Scientist: The target is the HMA domain-containing protein from Amygdaloideae, and the binder is a 63-residue minibinder.

Target sequence: MQQKIVIKVQLTSENCRTKALKIAAEAKGVSNVCIDVEKAEVEVIGVGVDAVSLAKSLEKQLGFASIVSVGEVKKTRGARASHSNSMDIKLYSLSTL

Starting binder sequence: SSEFRELLKEIAKAFGIKDEEEIIRFVRKIEEAFKQPGPYRLYISKLPDGKVEVTVEPIEANQ

Predicted starting complex, target first:
């Protein structure tokens, strides 16, 4: 079962964003990380992720962290379902050069 | 700066990237994402083959 964990943090500087990425990358069970610079949120997706430990690590390094939500990753319905990842391909192509 | 790049290399390794060329590509993608004007989302995904995918999405087309 995959979980999605959203944590409000401070992401005002490149240093804060780098620390957030490092902490999320080092968290056990994480397979996906999203940094939302506008909402100042770190989102992780994974299996067996300890949301409290992750939030405590973020708070220690960034000065503030608050768990916004913890939930299951939604499954697609029916046989026609596809992954939602394809919506980002346009930007990926621009950044590869 | 070189300190920033070294931190990004550590992050790549934490995501499980072992190949040096892949680490360098990861670092460059994150650096480019951090240069994005305006607000954005940065996505990092571990793939089943052990590779890591980086995607940058601007938040809403604000012209």
């Amino acid at each position: 079962m995959q979980q999605k964990i959203v944590i409000k943090v401070q992401l005002t500087s490149e240093n804060c964003r780098t620390k957030a990425l490092k902490i999320a990358a080092e968290a056990k069970g994480v397979s996906n990380v999203c940094i939302d610079v506008e909402k100042a949120e770190v989102e992780v997706i994974g299996v067996g992720v300890d949301a409290v430990s992750l939030a405590k690590s973020l708070e220690k390094q960034l000065g503030f962290a608050s768990i916004v939500s913890v939930g299951e990753v939604k499954k697609t319905r029916g046989a026609r379902a596809s992954h939602s990842n394809s919506m980002d391909i346009k930007l990926y192509s621009l950044s590869t050069l | 700066s070189s300190e920033f790049r070294e931190l990004l290399k550590e992050i790549a390794k934490a995501f499980g990237i072992k190949d040096e060329e892949e680490i360098i590509r990861f670092v460059r993608k994150i650096e480019e994402a951090f240069k994005q004007p305006g607000p954005y989302r940065l996505y990092i995904s571990k793939l089943p083959d052990g590779k890591v995918e980086v995607t940058v999405e601007p938040i809403e087309a604000n012209q």

Every structure and every verdict here is computed: the binding calls reflect how good an interface is predicted to look, and no experiment stands behind them. The starting design is the first parent. Trial 1 combines three substitutions: E22S in helix 2, and K46L and L47N in the binder's first strand. What happens?

Colleague: Computed binding stays about level, so the parent is kept and none of the three is carried forward. In the parent, the Lys46 side chain hydrogen-bonds to the backbone of the target's Val30, while its own backbone pairs with Ser31. Leu46 keeps the backbone pairing but cannot make the side-chain bond. Asn47 gains a hydrogen bond to the target's Asn85, where Leu47 had no steady contact. Position 22 touches nothing steadily either way. One polar contact lost and another gained may roughly cancel.

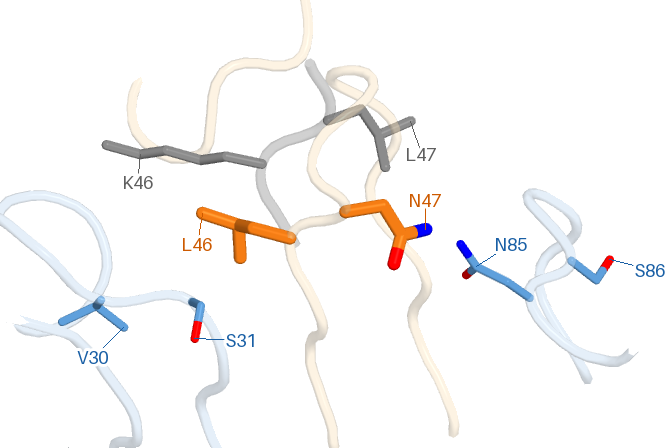
Close-up of K46L and L47N, with the old side chains in gray, the new ones in orange and the target's Val30, Ser31, Asn85 and Ser86 in blue. Here and below, any dashes link polar atoms that lie close in one sampled model; some don't hold up in repeat predictions, and the text doesn't count them.

Scientist: Trial 2 pairs L8Y, in helix 1, with S45A, in strand 1. Leu8 lies close to the target's Thr18 with only slight contact, and Ser45 hydrogen-bonds to the target's Asn32. Does the pair help?

Colleague: Neither help nor harm shows up in silico, and the parent stays. Tyr8 reaches the target's Glu14 and Thr18 with hydrogen bonds and rests against Thr18. Ala45 has no polar side chain, so the bond to Asn32 goes. Around them, the binder's Glu10 gains a salt bridge with the target's Lys22, while Ile11 loses its contact with Thr18. The likely reading is again a trade, with new polar contacts on the helix set against one lost on the strand.

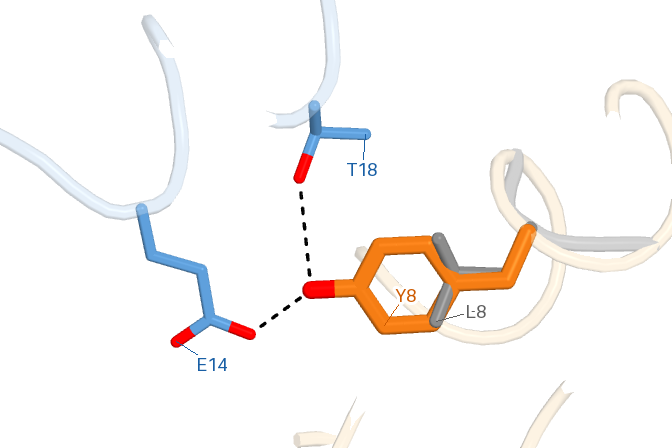
Close-up of L8Y beside the target's Glu14 and Thr18, with the old binder laid onto the new pose.

Scientist: Trial 3 makes two cuts in strand 1, Y40G and K46A. What do they cost?

Colleague: The modelled interface deteriorates severely, so the parent is unchanged. Tyr40 sits at the start of the strand, where its backbone hydrogen-bonds with the target's Val37 and its ring lies against that same valine. The variant has no reliable predicted pose, so there are no new contacts to read. Glycine removes the whole aromatic side chain and is flexible in a strand, which probably hurts. K46A also removes a long side chain, and nothing here separates the two.

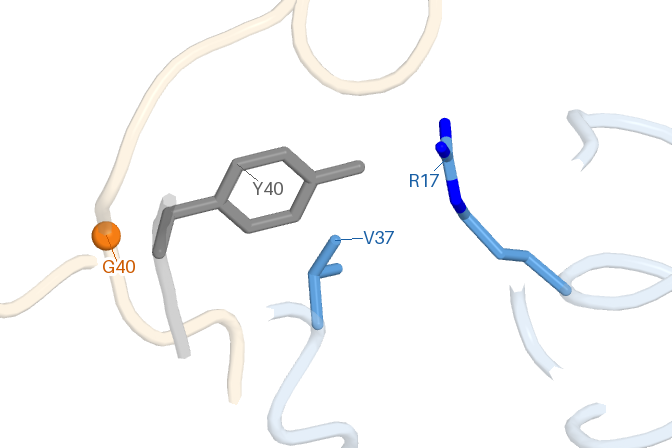
Close-up of Y40G near the target's Arg17 and Val37, with the variant laid onto the earlier design's pose.

Scientist: Trial 4 brings L7D in helix 1, Y43W in strand 1 and T55I in strand 2. Leu7 rests on the target's Thr18, Tyr43 covers Cys34, and Thr55 has only a slight touch on Tyr92. How does the set fare?

Colleague: It outperforms the parent in silico and becomes the new parent, so all three substitutions are carried forward. Asp7 keeps the contact with Thr18 and adds a salt bridge with the target's Lys22. Trp43 still covers Cys34, and Ile55 loses the slight touch on Tyr92. The pose also shifts, and Glu10 now forms a salt bridge with Lys22 as well. An acidic side chain beside a lysine is a plausible source of the gain, though the three changes arrive together and none can be credited alone.

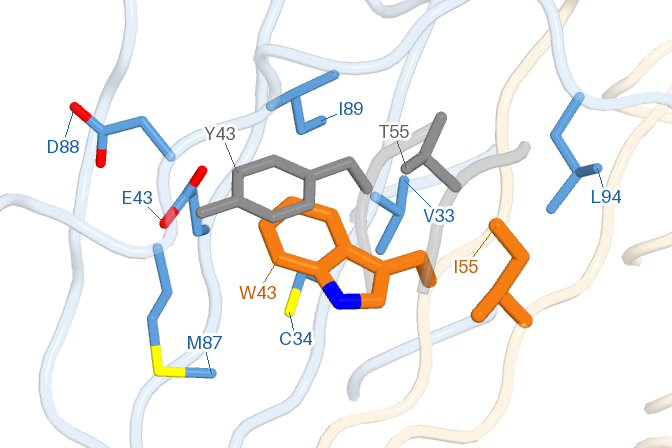
Close-up of Y43W and T55I, with the target's Val33, Cys34, Glu43, Met87, Asp88, Ile89 and Leu94 drawn.

Scientist: On that parent, trial 5 tests I30V in helix 2, K46L in strand 1 and V54M in strand 2. Where does computed binding go?

Colleague: Down, plainly, and the parent holds. Val30 loses a slight touch on the target's Leu21. Leu46 keeps its backbone pairing with Ser31 but no longer rests against it. Met54 gains a backbone hydrogen bond with the target's Lys90, and Asp7 picks up a contact with Lys19. The contacts don't settle why the result is worse: the losses are small, there are gains beside them, and K46L was also part of the level result in trial 1.

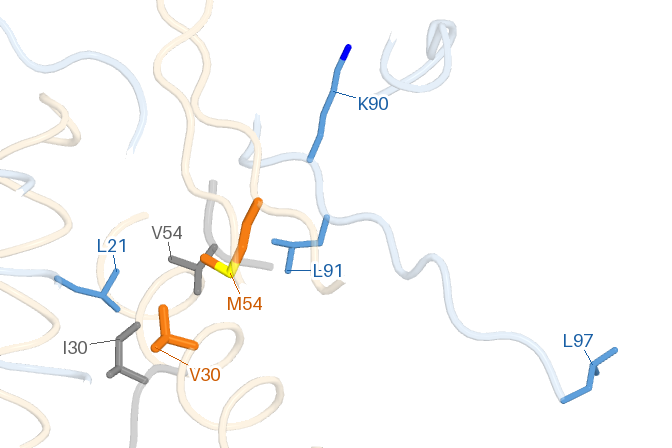
Close-up of V54M and I30V, with the target's Leu21, Lys90, Leu91 and Leu97 drawn.

Scientist: Trial 6 has P39A in the loop before strand 1, R41A in the strand, and E53W in strand 2. Arg41 holds a salt bridge with the target's Asp36 and lies along Cys34. What follows?

Colleague: The variant underperforms the parent in silico, and nothing is carried forward. Ala39 still touches the target's Glu38, as Pro39 did, and position 53 makes no steady contact before or after. The visible loss is at 41, where alanine only grazes Cys34, Ile35 and Asp36. Losing a positive charge opposite an aspartate probably contributes, although the pose shifts too and the other two changes are not ruled out.

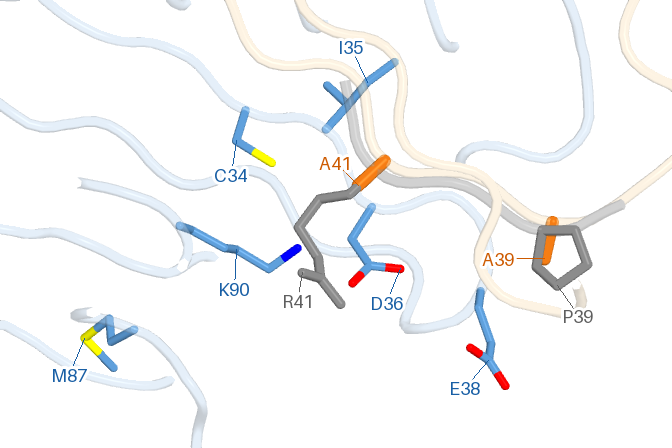
Close-up of R41A and P39A, with the target's Cys34, Ile35, Asp36, Glu38, Met87 and Lys90 drawn.

Scientist: Trial 7 puts F15K in helix 1 with E60D in the C-terminal loop. Phe15 covers the target's Ala25 and Val33, whereas Glu60 touches nothing steadily. Your reading?

Colleague: Computed binding collapses, and the parent stays. The model offers no dependable pose, so the new contacts are unknown. Phe15 sits on a nonpolar patch, and a charged lysine would be a poor match there, which is the likeliest reason. E60D keeps the same charge at a spot without steady contact, so it looks the less likely culprit, but it is not tested alone.

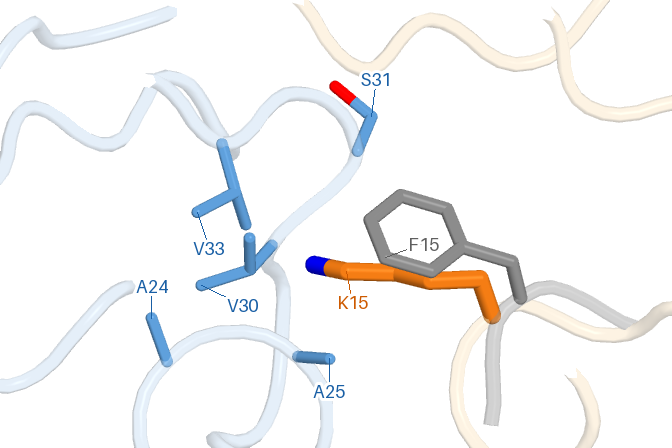
Close-up of F15K near the target's Ala24, Ala25, Val30, Ser31 and Val33, with the variant laid onto the earlier design's pose.

Scientist: Trial 8 joins A14G in helix 1 to R41N and L42F in strand 1. Ala14 sits on the target's Ala25. Leu42 pairs through its backbone with Ile35 and covers it with its side chain. Does the interface survive?

Colleague: Not in the prediction: the modelled interface is far worse than the parent's, with no trustworthy pose, and the parent remains. Asn41 cannot supply the positive charge that Arg41 sets against Asp36, a probable part of the loss. Glycine also tends to loosen a helix, and phenylalanine is bulkier than leucine, so the blame stays shared.

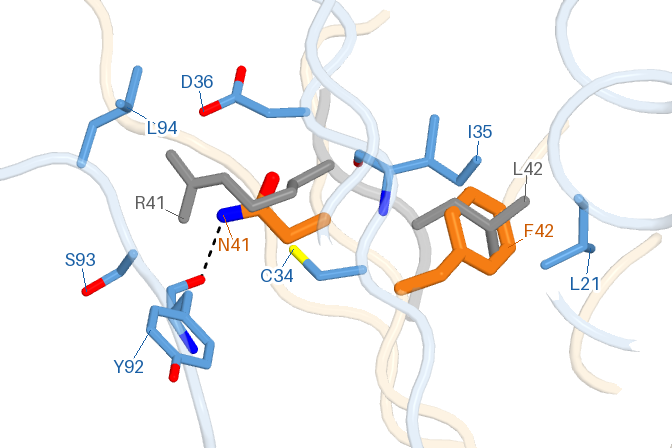
Close-up of R41N and L42F, with the target's Leu21, Cys34, Ile35, Asp36, Tyr92, Ser93 and Leu94 drawn.

Scientist: Trial 9 adds aromatic rings at three places: I30Y in helix 2, K46Y in strand 1 and E53F in strand 2. What does the model make of them?

Colleague: It marks them down heavily against the parent, which stays in place. In the parent, Ile30 only grazes the target's Leu21, Lys46 pairs with and rests on Ser31, and Glu53 has no steady contact. With no pose to rely on, the contacts can't say which ring does the damage. Added bulk is one possible cause.

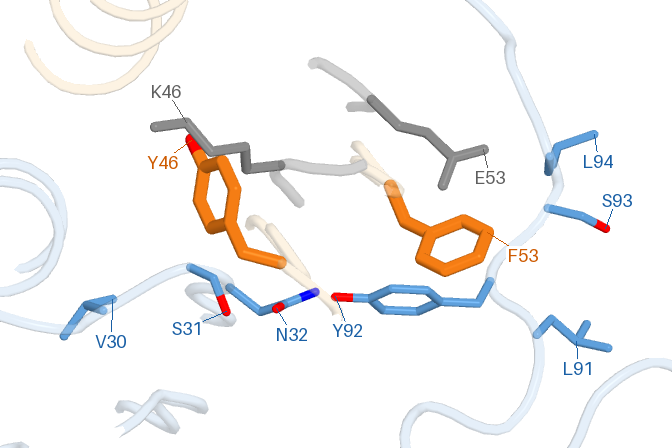
Close-up of E53F and K46Y near the target's Val30, Ser31, Asn32, Leu91, Tyr92, Ser93 and Leu94, with the variant laid onto the earlier design's pose.

Scientist: Trial 10 places two polar side chains in strand 1, Y40N and I44Q. In this parent Tyr40 also hydrogen-bonds to the target's Arg17, and Ile44 rests on Leu21 while its backbone pairs with Val33. Is the swap tolerated?

Colleague: No, computed binding falls a long way, and the parent is kept. Again the pose is too uncertain to read. Glutamine would set a polar group against the nonpolar Leu21, and asparagine lacks the ring that Tyr40 lays on Val37. Either could account for the drop, and the trial does not separate them.

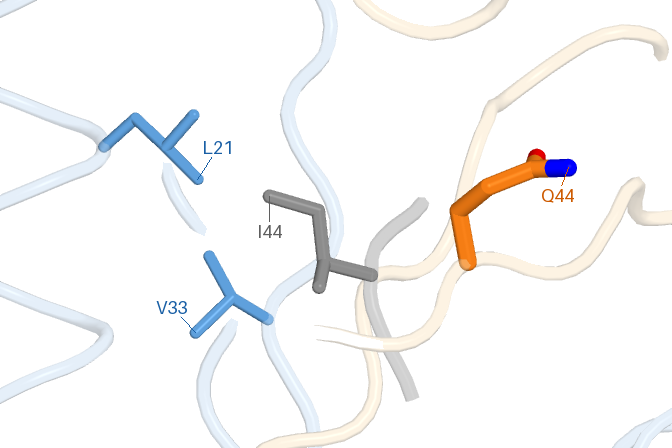
Close-up of I44Q, with the target's Leu21 and Val33 drawn.

Scientist: Trial 11 returns to position 44 with I44Y, alongside L42S in the same strand and E10M in helix 1. Glu10 has its salt bridge with the target's Lys22, though Glu26 is close by. How does it compare?

Colleague: Far below the parent in silico, so none of it is kept. Methionine has no charge to offer Lys22, and serine is small and polar where Leu42 covers Ile35. Those losses fit the result, but no firm pose emerges, and the larger ring at 44 may matter just as much.

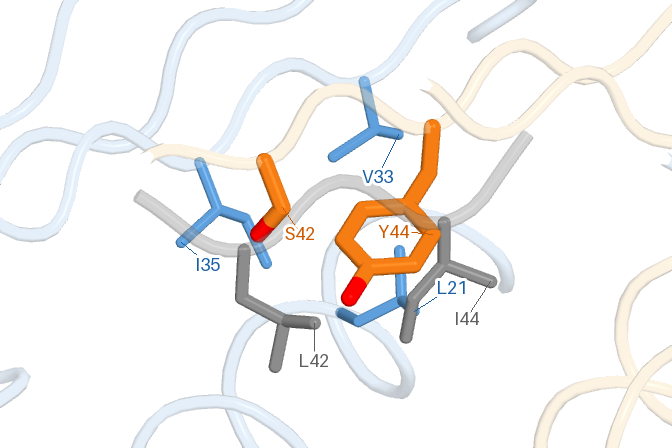
Close-up of I44Y and L42S, with the target's Leu21, Val33 and Ile35 drawn.

Scientist: Trial 12 takes F34G in helix 2 with S45R in strand 1. Phe34 lies across the target's Glu14, Arg17, Thr18 and Leu21. What becomes of that surface?

Colleague: The modelled interface deteriorates drastically, and the parent stays. This time there is a pose to inspect. Gly34 has no steady contact with the target, and Arg45 leans on Asn32 without the hydrogen bond that Ser45 made. The pose shifts, and Tyr40 loses its bond to Arg17 while Leu42 loses its packing on Ile35. Removing the broad ring at 34 is the likely main cost, with S45R as a possible accomplice.

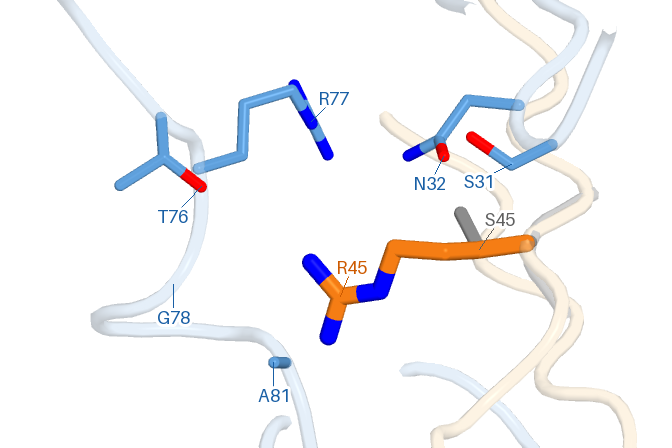
Close-up of S45R near the target's Ser31, Asn32, Thr76, Arg77, Gly78 and Ala81, with the old binder laid onto the new pose.

Scientist: Trial 13 is milder at position 42: L42V, with V54W in strand 2 and E60T in the C-terminal loop. Does valine serve there?

Colleague: Not in this company, since the variant ranks far behind the parent, which is retained. Val42 keeps the backbone pairing with Ile35, but its side chain now meets Leu21 instead of Ile35. The pose shifts, Phe34 loses Thr18 and Leu21, and Arg41 loses packing on Asp36. Positions 54 and 60 have no steady contact before or after. Valine's smaller side chain may fill the space less well, but the bulky tryptophan at 54 could also be disturbing the fold.

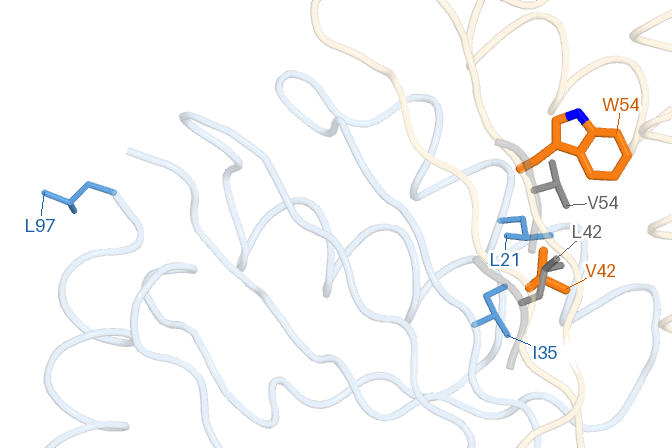
Close-up of L42V and V54W, with the target's Leu21, Ile35 and Leu97 drawn.

Scientist: Trial 14 has two substitutions in helix 2, E22N and F34Y. Where does this one land?

Colleague: Above the parent: the modelled interface improves, and both substitutions are carried into a new parent. Tyr34 still lies against the target's Glu14 and Arg17. It gives up its packing on Leu21, but its side chain now hydrogen-bonds to Thr18, including that residue's backbone. Asn22 gains contact with Ile89, and the shifted pose adds a backbone hydrogen bond between Val52 and Lys90. Keeping the ring while adding a hydroxyl suits this partly polar surface, a reasonable inference that E22N leaves unisolated.

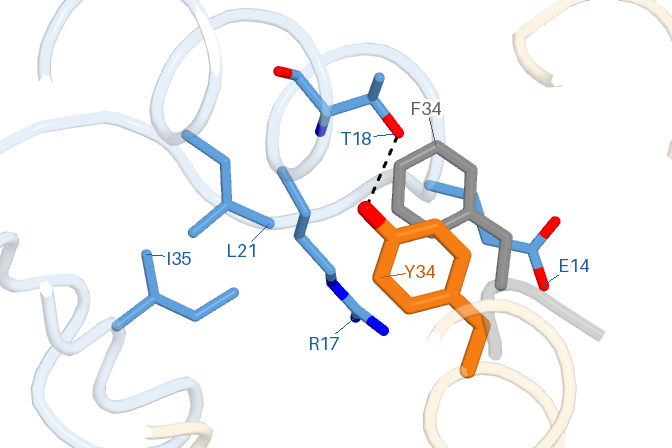
Close-up of F34Y, with the target's Glu14, Arg17, Thr18, Leu21 and Ile35 drawn.

Scientist: Trial 15 changes D7Y in helix 1, F26I in helix 2 and S45Q in strand 1. Phe26 sits on the target's Ile89. What is the verdict?

Colleague: A steep drop in computed binding, leaving the parent as it is. The pose is not reliable enough to show what replaces the old contacts. Tyrosine cannot form the salt bridge that Asp7 has with Lys22, a likely part of the cost. How much F26I and S45Q add is unknown.

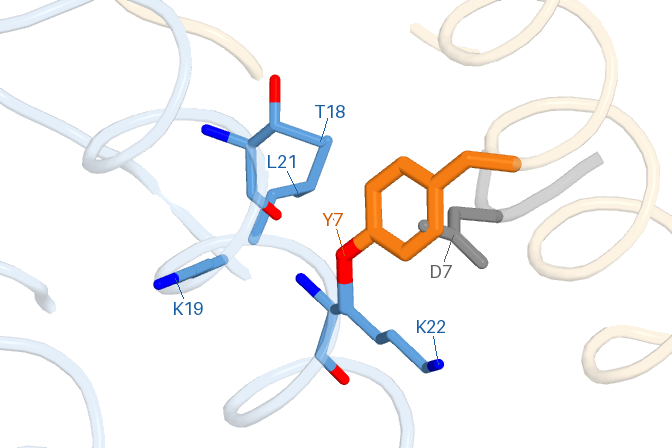
Close-up of D7Y, with the target's Thr18, Lys19, Leu21 and Lys22 drawn.

Scientist: Trial 16 tries F4I near the start of helix 1 and S45N in strand 1. Phe4 rests on the target's Glu14 and Thr18. Which way does it go?

Colleague: Up: the variant outperforms the parent in silico, and both substitutions move into the new parent. Ile4 keeps Glu14 and Thr18 and also touches Asn15. Asn45 retains the hydrogen bond to the target's Asn32 and now rests against it too. A longer polar side chain facing a polar one is a sensible explanation, though the two changes share the credit.

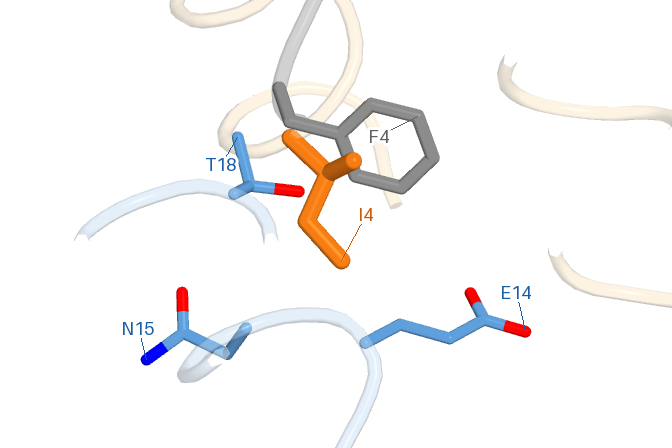
Close-up of F4I, with the target's Glu14, Asn15 and Thr18 drawn.

Scientist: Trial 17 reverses a charge with E10K in helix 1 and adds K29M in helix 2. Lys29 only grazes the target's Ser93. Does the balance change?

Colleague: Hardly at all; computed binding is about even, and the parent is kept. Lys10 loses the salt bridge and places its positive charge near that of the target's Lys22. Met29, meanwhile, gains contact with Lys90 and Tyr92. The new contacts may offset the charge clash.

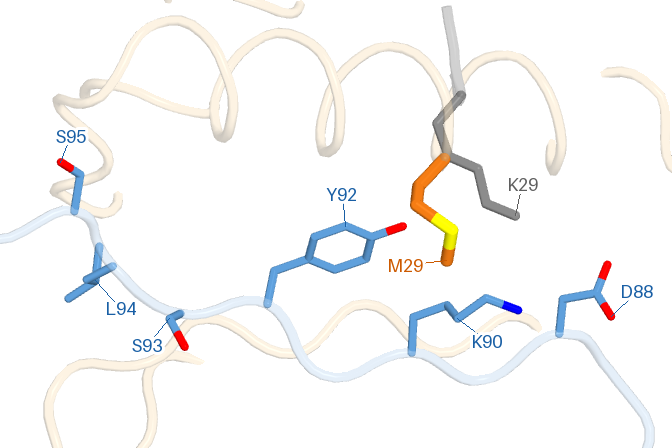
Close-up of K29M, with the target's Asp88, Lys90, Tyr92, Ser93, Leu94 and Ser95 drawn.

Scientist: So which design stands as the overall best?

Colleague: The parent from trial 16. It carries F4I, L7D, E22N, F34Y, Y43W, S45N and T55I, and it outperforms the starting design by a wide margin in silico, with a confidently predicted interface.

Final binder sequence: SSEIREDLKEIAKAFGIKDEENIIRFVRKIEEAYKQPGPYRLWINKLPDGKVEVIVEPIEANQ

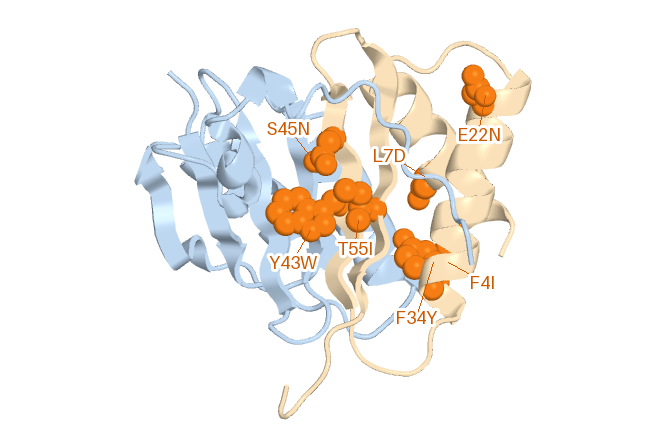
The whole final complex, with the target in pale blue, the binder in pale orange and the side chains that differ from the start as orange spheres.

Scientist: What does this target want from a binder?

Colleague: The predictions favor a strand laid along the target's own strand from Ser31 to Val37, with two helices covering the neighboring helical surface. In the binder's strand, the backbones of Tyr40, Leu42, Ile44 and Lys46 do the pairing. Their side chains matter as well. The predictions favor an aromatic at 40, leucine at 42 and isoleucine at 44, since every replacement tried there sits in a far worse variant, always with companions. Arginine at 41 suits Asp36, and both variants without it lose ground. At 45, a modest polar side chain facing Asn32 looks best: asparagine is in an improved design, alanine in a level one, and arginine and glutamine in far worse ones. Position 46 is less clear, because leucine appears in both a level and a worse result.

On the helices, the predictions favor a nonpolar aromatic at 15 against Ala25 and Val33, and a tyrosine at 34, which can both pack and hydrogen-bond around Thr18. An acidic residue at 7 fits Lys22. Glu10 fits it too, but a lysine there comes out level alongside K29M, so that preference is weaker. Isoleucine serves well at 4.

What to avoid, on these predictions, is a charge at 15, a glycine at 34 or 40, and polar side chains at 42 or 44. Most of these changes were tested in company, so they are leads to test one at a time, and whether any of these designs truly binds remains unknown.